Client: What is the target, and where on it would a binder sit?

Consultant: It is a carrier domain of the polyketide synthase ThaH from Burkholderia thailandensis. The site is a mostly helical surface with some adjoining loop, mixing nonpolar and charged side chains.

Client: The target sequence is: GLVGGLEGEVLALWRETLKVGDIGPTDGFFDAGGDSILAVALAARIEQRFGVTFSATTLFKYACVRDIAGYIASAE

Our starting minibinder is: SAKERRIARVRRKLREVVREALRKGLSPFEVKIRHLDVLAPVAREQLRTGPPPEEALTEDDYRALFREGFQEWLRQQ

Modelled complex:
């Protein structure tokens, strides 16, 4: 479905941002090695890719790929 | 250089964050968010414009700017 496809796209941006390949859709960004600066980079990538409002604050609330995908789906 | 000018501009904005945070008595979390709110548009514009690597701010540059500003605020607590 739409959310499942968005999960794949968000996961790709995560891997680009964190430079790791072994992450699942429920792994927390900060638990997977993210930090505040990488959160800035991820947020910018998400905004550019999907055209939604997404800040570092958004990432603190929706910290995994599945939650981010749900947020994007609801904002579109 | 273009990179040095951009760093100087960001540094000035982050100094303003520190001044506001001290004036308003913001919490450490609020101060972090305000620093990130300065850095995020810079990262967004850089992604849009795609400058040459030697002109682009790196992750280390962003970390240094963030650390510098947050440490300045912390010293005055």
């Amino acid at each position: 479905g739409l959310v499942g496809g968005l999960e794949g796209e968000v996961l790709a941006l995560w891997r680009e941002t964190l430079k790791v390949g072994d992450i699942g859709p429920t792994d927390g960004f900060f638990d997977a090695g993210g930090d505040s600066i990488l959160a800035v980079a991820l947020a910018a990538r998400i905004e550019q890719r999907f055209g939604v409002t997404f800040s570092a604050t958004t990432l603190f609330k929706y910290a995994c790929v599945r939650d981010i995908a749900g947020y994007i789906a609801s904002a579109e | 250089s273009a990179k040095e000018r951009r760093i100087a501009r960001v540094r000035r904005k982050l100094r303003e964050v520190v001044r506001e945070a001290l004036r308003k008595g913001l919490s450490p979390f609020e101060v972090k968010i305000r620093h990130l709110d300065v850095l995020a548009p810079v990262a967004r514009e850089q992604l849009r414009t795609g400058p040459p690597p030697e002109e682009a701010l790196t992750e280390d540059d962003y970390r240094a700017l963030f650390r510098e500003g947050f440490q300045e605020w912390l010293r005055q607590q």

How should I read the trials?

Consultant: All structures and binding effects here are computed estimates that no experiment has checked. Each trial changes the binder and is compared with the reference, the best design so far. That is initially your starting sequence, which the model cannot place on the target with confidence.

Client: What does p.Leu47Met do, in the binder's second helix?

Consultant: It scores below the reference. Methionine is a more flexible nonpolar residue than leucine, but neither design has a reliable pose, so contacts cannot explain the difference.

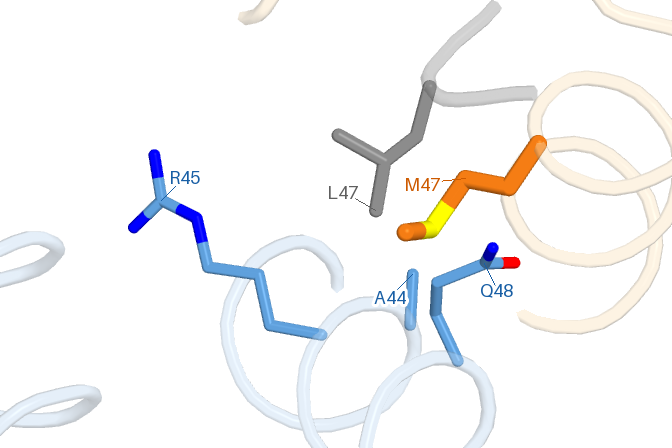
Close-up of p.Leu47Met near target Ala44, Arg45 and Gln48, with the old side chain gray, the new one orange and target residues blue. Here and below, any dashes link polar atoms that lie close in one sampled model; some don't hold up in repeat predictions, and the text doesn't count them.

Client: And p.Leu36Phe, in the same helix?

Consultant: That is inferior by the score. It puts a larger, aromatic side chain in place of leucine, and the binder's placement stays uncertain.

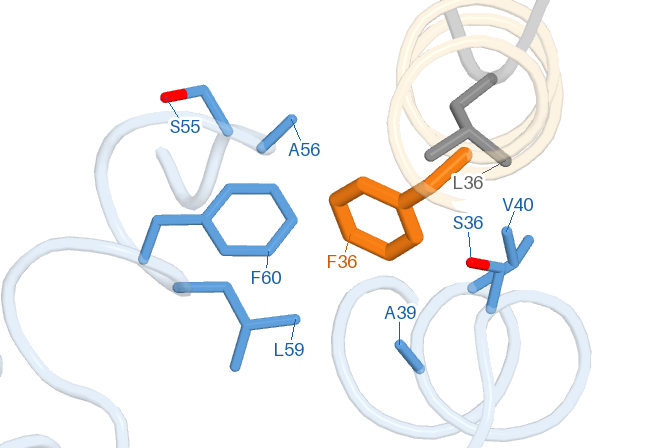
Close-up of p.Leu36Phe with target residues including Ser36, Val40, Ala56 and Phe60.

Client: How about p.Leu47Ile?

Consultant: The model makes it less likely to bind. Isoleucine branches closer to the backbone, which suits a helix less well, but without a dependable pose that is only a possible reason.

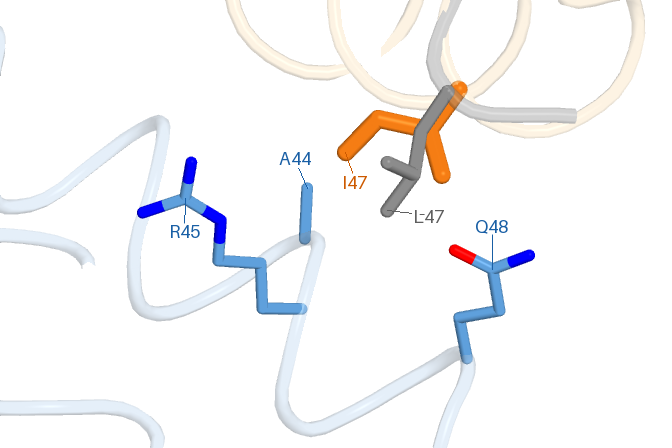
Close-up of p.Leu47Ile beside target Ala44, Arg45 and Gln48.

Client: What happens with p.Ala40Gln, also in the second helix?

Consultant: It is expected to enhance affinity greatly, and the binder now takes a confident pose. Its Gln40 rests against target Val40 and hydrogen-bonds to target Glu47 and the backbone of target Phe54 and Ala56. Glutamine's amide can both donate and accept hydrogen bonds, which alanine's methyl cannot, so it probably fixes the helix in place. This design becomes the reference.

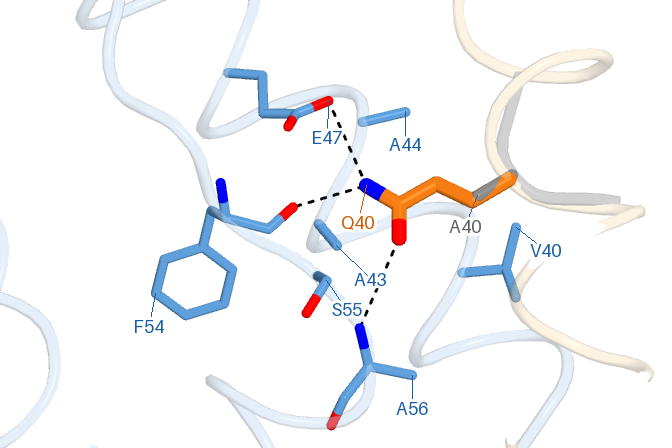
Close-up of p.Ala40Gln with target residues including Val40, Glu47, Phe54 and Ala56.

Client: Its neighbor, then: p.Leu39Ile?

Consultant: This scores below the new reference. Either side chain only grazes target Ile37 and Val40. Elsewhere, binder Glu59 gains contact with target Leu38, while binder Leu36 loses target Ala56. That suggests a small, unhelpful shift in how the binder sits.

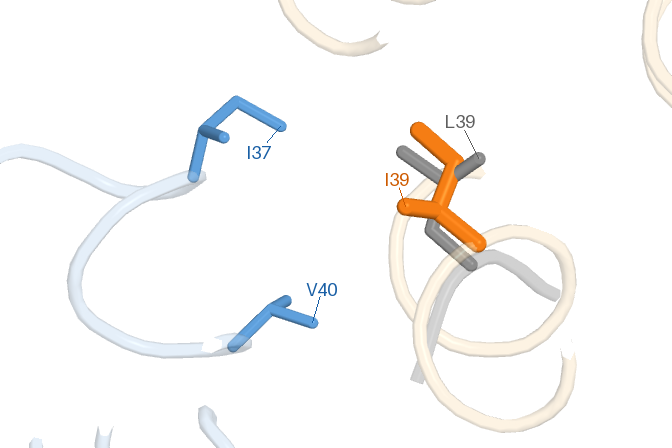
Close-up of p.Leu39Ile near target Ile37 and Val40.

Client: What about p.Leu36Pro?

Consultant: It is far inferior by the score. Binder Leu36 nestles against target Ser36, Val40, Ala56 and Phe60, and with proline the pose becomes unreliable. Proline cannot fill the same space and lacks the backbone NH that a helix uses, so both packing and helix shape may suffer.

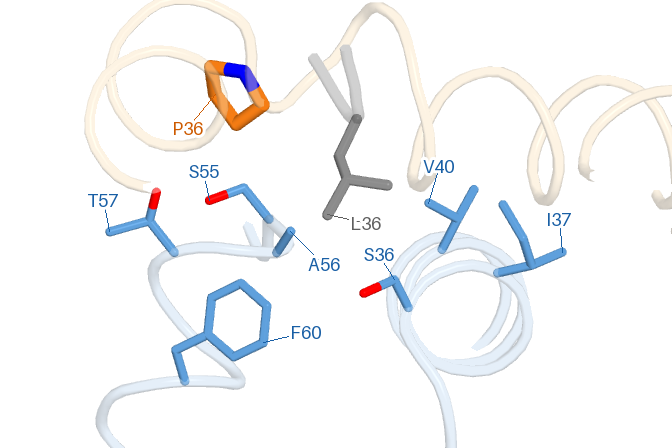
Close-up of p.Leu36Pro, laid onto the earlier design's pose, with target residues including Ser36, Val40, Ala56 and Phe60.

Client: How does p.Leu47Ser fare?

Consultant: It is much less likely to bind, by the model. Binder Leu47 lies against target Ala44 and Arg45, and its backbone hydrogen-bonds to target Gln48. The serine variant has no trustworthy placement. Small, polar serine presumably cannot cover the alanine and the hydrocarbon stem of the arginine.

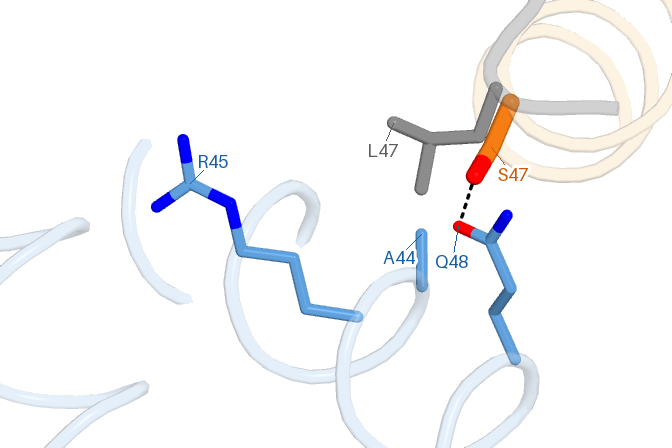
Close-up of p.Leu47Ser beside target Ala44, Arg45 and Gln48.

Client: Suppose p.Phe29Lys and p.Gln40Gly come together?

Consultant: The pair is expected to reduce affinity sharply, and no clear pose survives. Binder Phe29, in the second helix, normally contacts target Phe60, and lysine trades that ring for a charged chain. Glycine removes the amide with which binder Gln40 makes its hydrogen bonds. Either could do harm, and this trial cannot separate them.

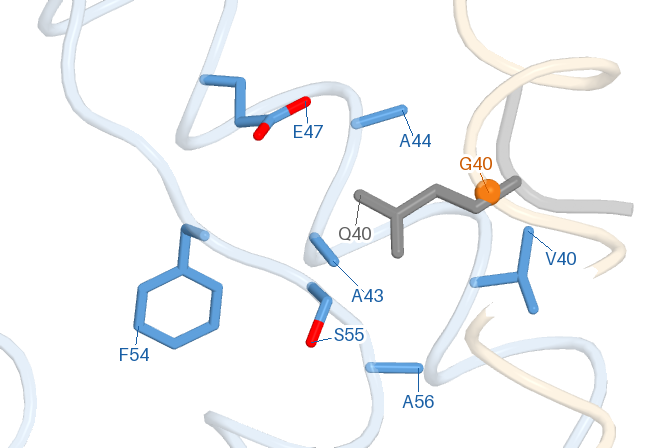
Close-up of p.Gln40Gly with target residues including Val40, Glu47, Phe54 and Ala56.

Client: And p.Ala43Gly with p.Tyr62Phe?

Consultant: Together they score far below the reference. Binder Ala43, in the second helix, just brushes target Val40 and Ala44, while binder Tyr62, in the third, leans on target Ile37. After the change, the model cannot settle on a pose. Glycine may loosen its helix, and phenylalanine keeps the ring but drops the hydroxyl. Neither can be blamed individually.

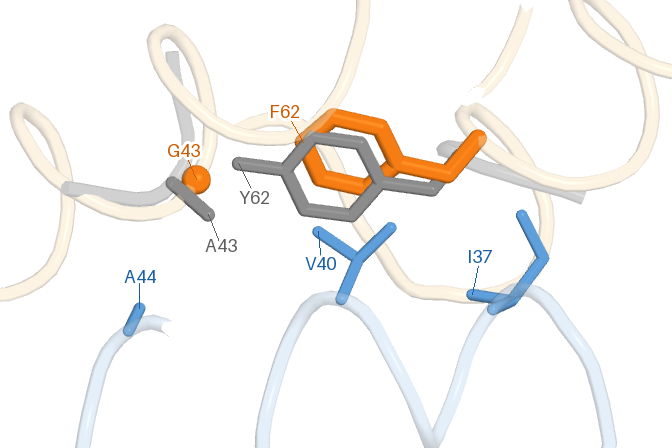
Close-up of p.Tyr62Phe and p.Ala43Gly with target Ile37, Val40 and Ala44.

Client: What does p.Phe29Arg do alone?

Consultant: It is inferior by the score. Where binder Phe29 sits against target Phe60, arginine makes only glancing contact. That exposed target ring seems better served by another ring than by a flexible, charged side chain.

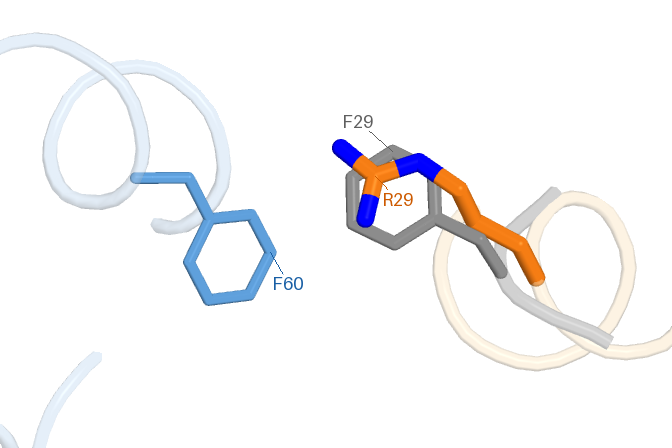
Close-up of p.Phe29Arg beside target Phe60.

Client: What is the prediction for p.Leu47His?

Consultant: It is expected to reduce affinity. Histidine keeps contact with target Arg45, and both touches and hydrogen-bonds to target Gln48, but it gives up target Ala44. Binder Gln40 also loses its packing against target Val40 and its hydrogen bond to target Glu47. The polar ring apparently costs more than it brings. Since methionine and isoleucine also fall short in the starting design, leucine's shape may matter as well as its nonpolar character.

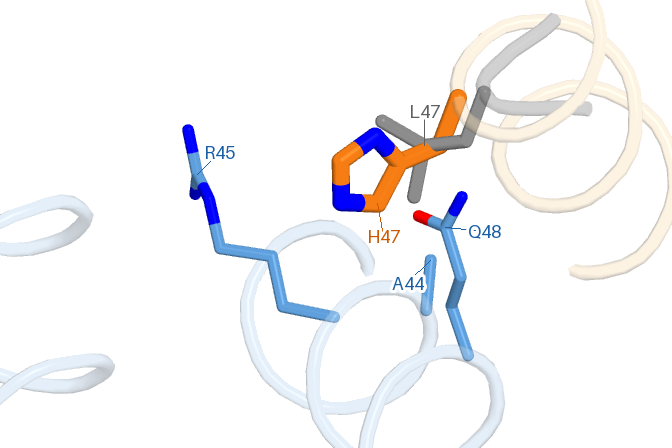
Close-up of p.Leu47His beside target Ala44, Arg45 and Gln48.

Client: How about p.Leu36Lys?

Consultant: By the model, that variant is far less likely to bind, and its placement is uncertain. Lysine would bring a charge to the largely nonpolar patch of target Val40, Ala56 and Phe60 that binder Leu36 covers. Taken with the phenylalanine and proline results, this suggests the spot prefers a medium-sized aliphatic residue that suits a helix.

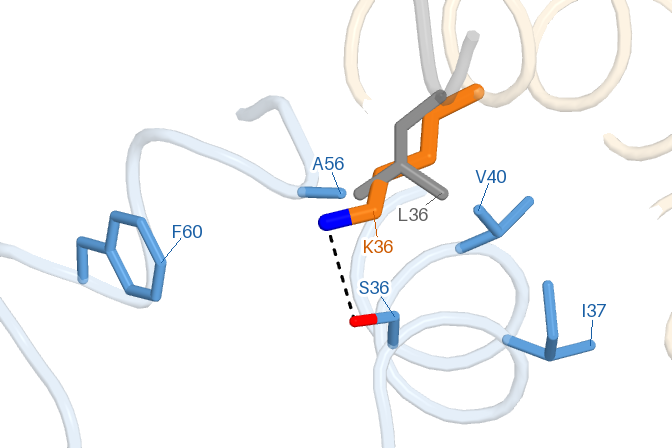
Close-up of p.Leu36Lys with target Ser36, Ile37, Val40, Ala56 and Phe60.

Client: What comes of p.Arg44Tyr, in the second helix?

Consultant: It scores below the reference. Binder Arg44 forms a salt bridge with target Glu47. Tyrosine lies against target Glu47 and Gln48 but has no positive charge to offer. Binder Lys32 picks up a hydrogen bond to target Ser36, yet the gains seem not to repay the lost charge pair.

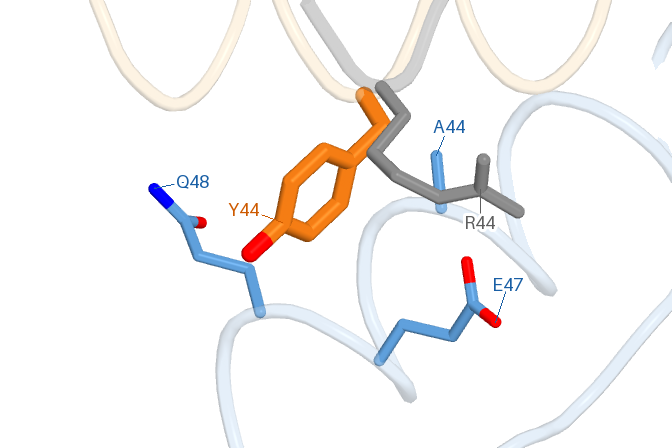
Close-up of p.Arg44Tyr near target Ala44, Glu47 and Gln48.

Client: And p.Ala43Val?

Consultant: This is superior by the score. Binder Ala43 scarcely reaches target Val40 and Ala44, whereas valine packs against both. Its two extra methyl groups probably fill a small nonpolar gap between the helices. Val43 joins Gln40 in the reference.

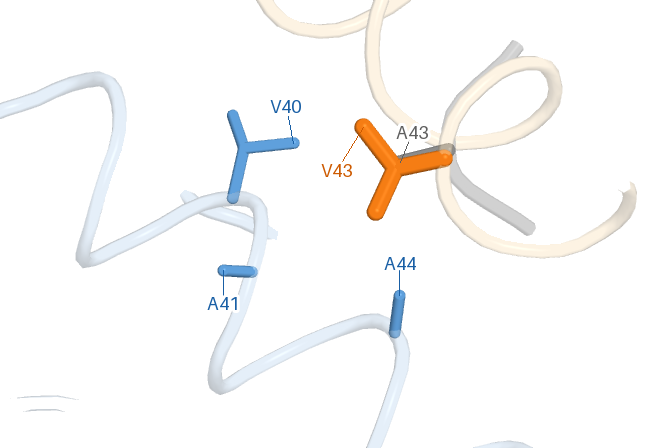
Close-up of p.Ala43Val with target Val40, Ala41 and Ala44.

Client: What about p.Ile33Thr together with p.Gln40Val?

Consultant: They are expected to reduce affinity greatly, and the pose is no longer dependable. Binder Ile33, in the second helix, contacts target Phe60, and threonine is smaller and more polar. Valine cannot reproduce the hydrogen bonds from binder Gln40 to target Glu47 and the Phe54 backbone. The result fits an important role for that glutamine, though it isolates neither substitution.

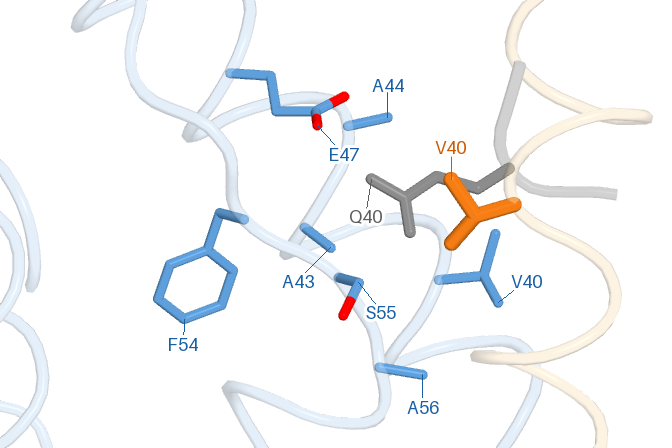
Close-up of p.Gln40Val, laid onto the earlier design's pose, with target residues including Val40, Glu47, Phe54 and Ala56.

Client: How do p.Arg44Lys and p.Phe70Met fare as a pair?

Consultant: They score above the reference, and both are carried forward. Binder Lys44 keeps the salt bridge to target Glu47 and also packs against that residue. Binder position 70, in the third helix, makes no lasting target contact as either phenylalanine or methionine. Elsewhere, binder Ile33 now reaches target Thr57, and binder Gln40 reaches target Ala44. Lysine may fit more snugly, or methionine may alter the binder's internal packing, so the credit stays with the pair.

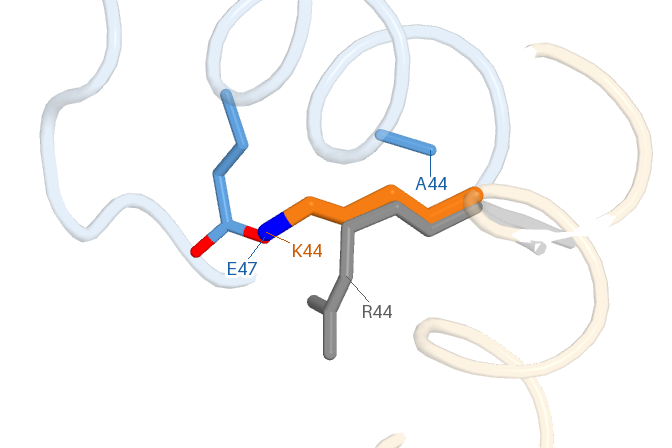
Close-up of p.Arg44Lys near target Ala44 and Glu47.

Client: What does p.Gln76Arg do, near the binder's C-terminus?

Consultant: It scores about level with the reference, which stays as it is. Neither side chain has a persistent contact with the target, so the added charge has no obvious partner there. Binder Ile33 loses its contact with target Thr57, which suggests that this contact matters little by itself.

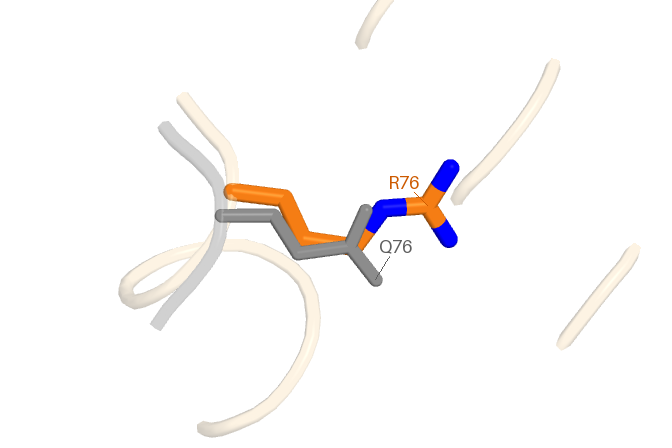
Close-up of p.Gln76Arg, with no target residue near enough to be drawn.

Client: And p.Ile33Met?

Consultant: It is far inferior by the score. Binder Ile33 sits against target Thr57 and Phe60, and with methionine the model loses confidence in the pose. Both residues are nonpolar, so isoleucine's compact, branched shape is probably what suits this spot.

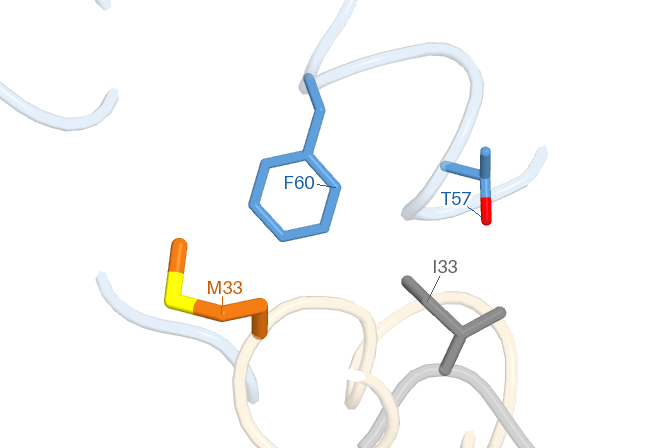
Close-up of p.Ile33Met, laid onto the earlier design's pose, with target Thr57 and Phe60.

Client: What happens with p.Arg63Ala, in the third helix?

Consultant: The model rates it much less likely to bind. Binder Arg63 forms a salt bridge with target Asp35 and lies along target Ile37. Alanine has no charge and hardly reaches the isoleucine. The contact between binder Ile33 and target Thr57 goes too, but the previous p.Gln76Arg variant tolerates that loss. The likelier cause is losing arginine's charged tip and long stem.

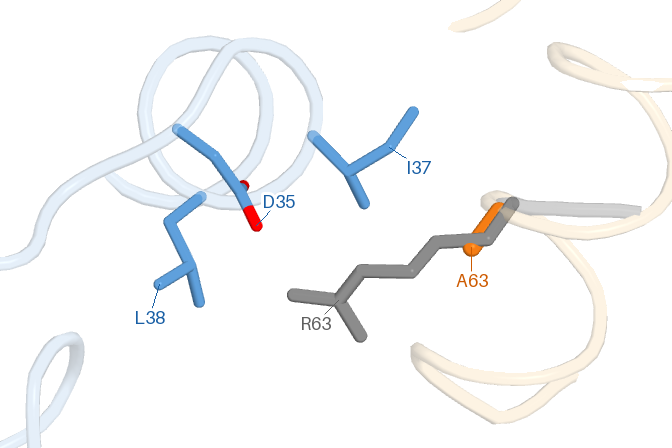
Close-up of p.Arg63Ala with target Asp35, Ile37 and Leu38.

Client: Which design is the best overall?

Consultant: The one carrying p.Ala40Gln, p.Ala43Val, p.Arg44Lys and p.Phe70Met. It scores far above the start and has a confident predicted interface. Its sequence is: SAKERRIARVRRKLREVVREALRKGLSPFEVKIRHLDVLQPVVKEQLRTGPPPEEALTEDDYRALFREGMQEWLRQQ

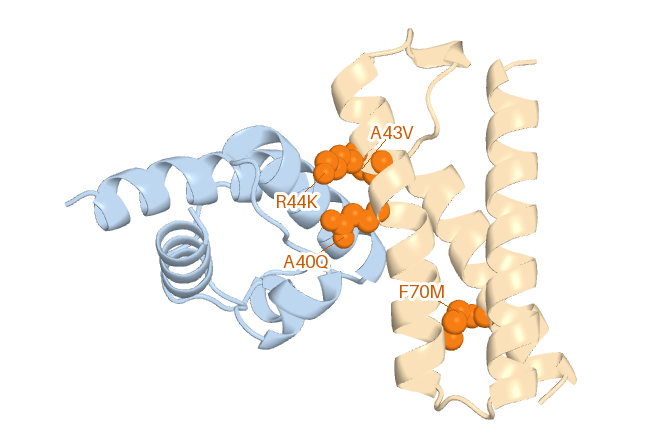
The whole final complex, with the target pale blue, the binder pale orange and the side chains that differ from the start as orange spheres.

Client: So what does this target want from a binder?

Consultant: The predictions favor a helix with a polar anchor among well-fitted nonpolar side chains. The anchor is binder Gln40, which hydrogen-bonds to target Glu47 and the backbone of target Phe54 and Ala56 while lying against target Val40, Ala43 and Ala44.

On one side, binder Phe29 offers a ring to target Phe60, binder Ile33 fits against target Thr57 and Phe60, and binder Leu36 covers target Ser36, Val40 and Ala56. On the other, binder Val43 fills the space by target Val40 and Ala44, and binder Leu47 covers target Ala44 and Arg45.

The model also favors positive charges facing the acidic residues: binder Lys44 for target Glu47, and binder Arg63 for target Asp35. Arg63 shares target Ile37 with binder Tyr62 and Phe66, although neither aromatic residue is changed alone in these trials.

The predictions argue against losing the anchor's amide or either salt bridge, putting proline in the contact helix, and placing charged or polar residues at binder positions 29, 36 and 47. Even conservative nonpolar swaps at binder positions 33, 36, 39 and 47 score lower, so side chains should match the shape of this surface as well as its chemistry.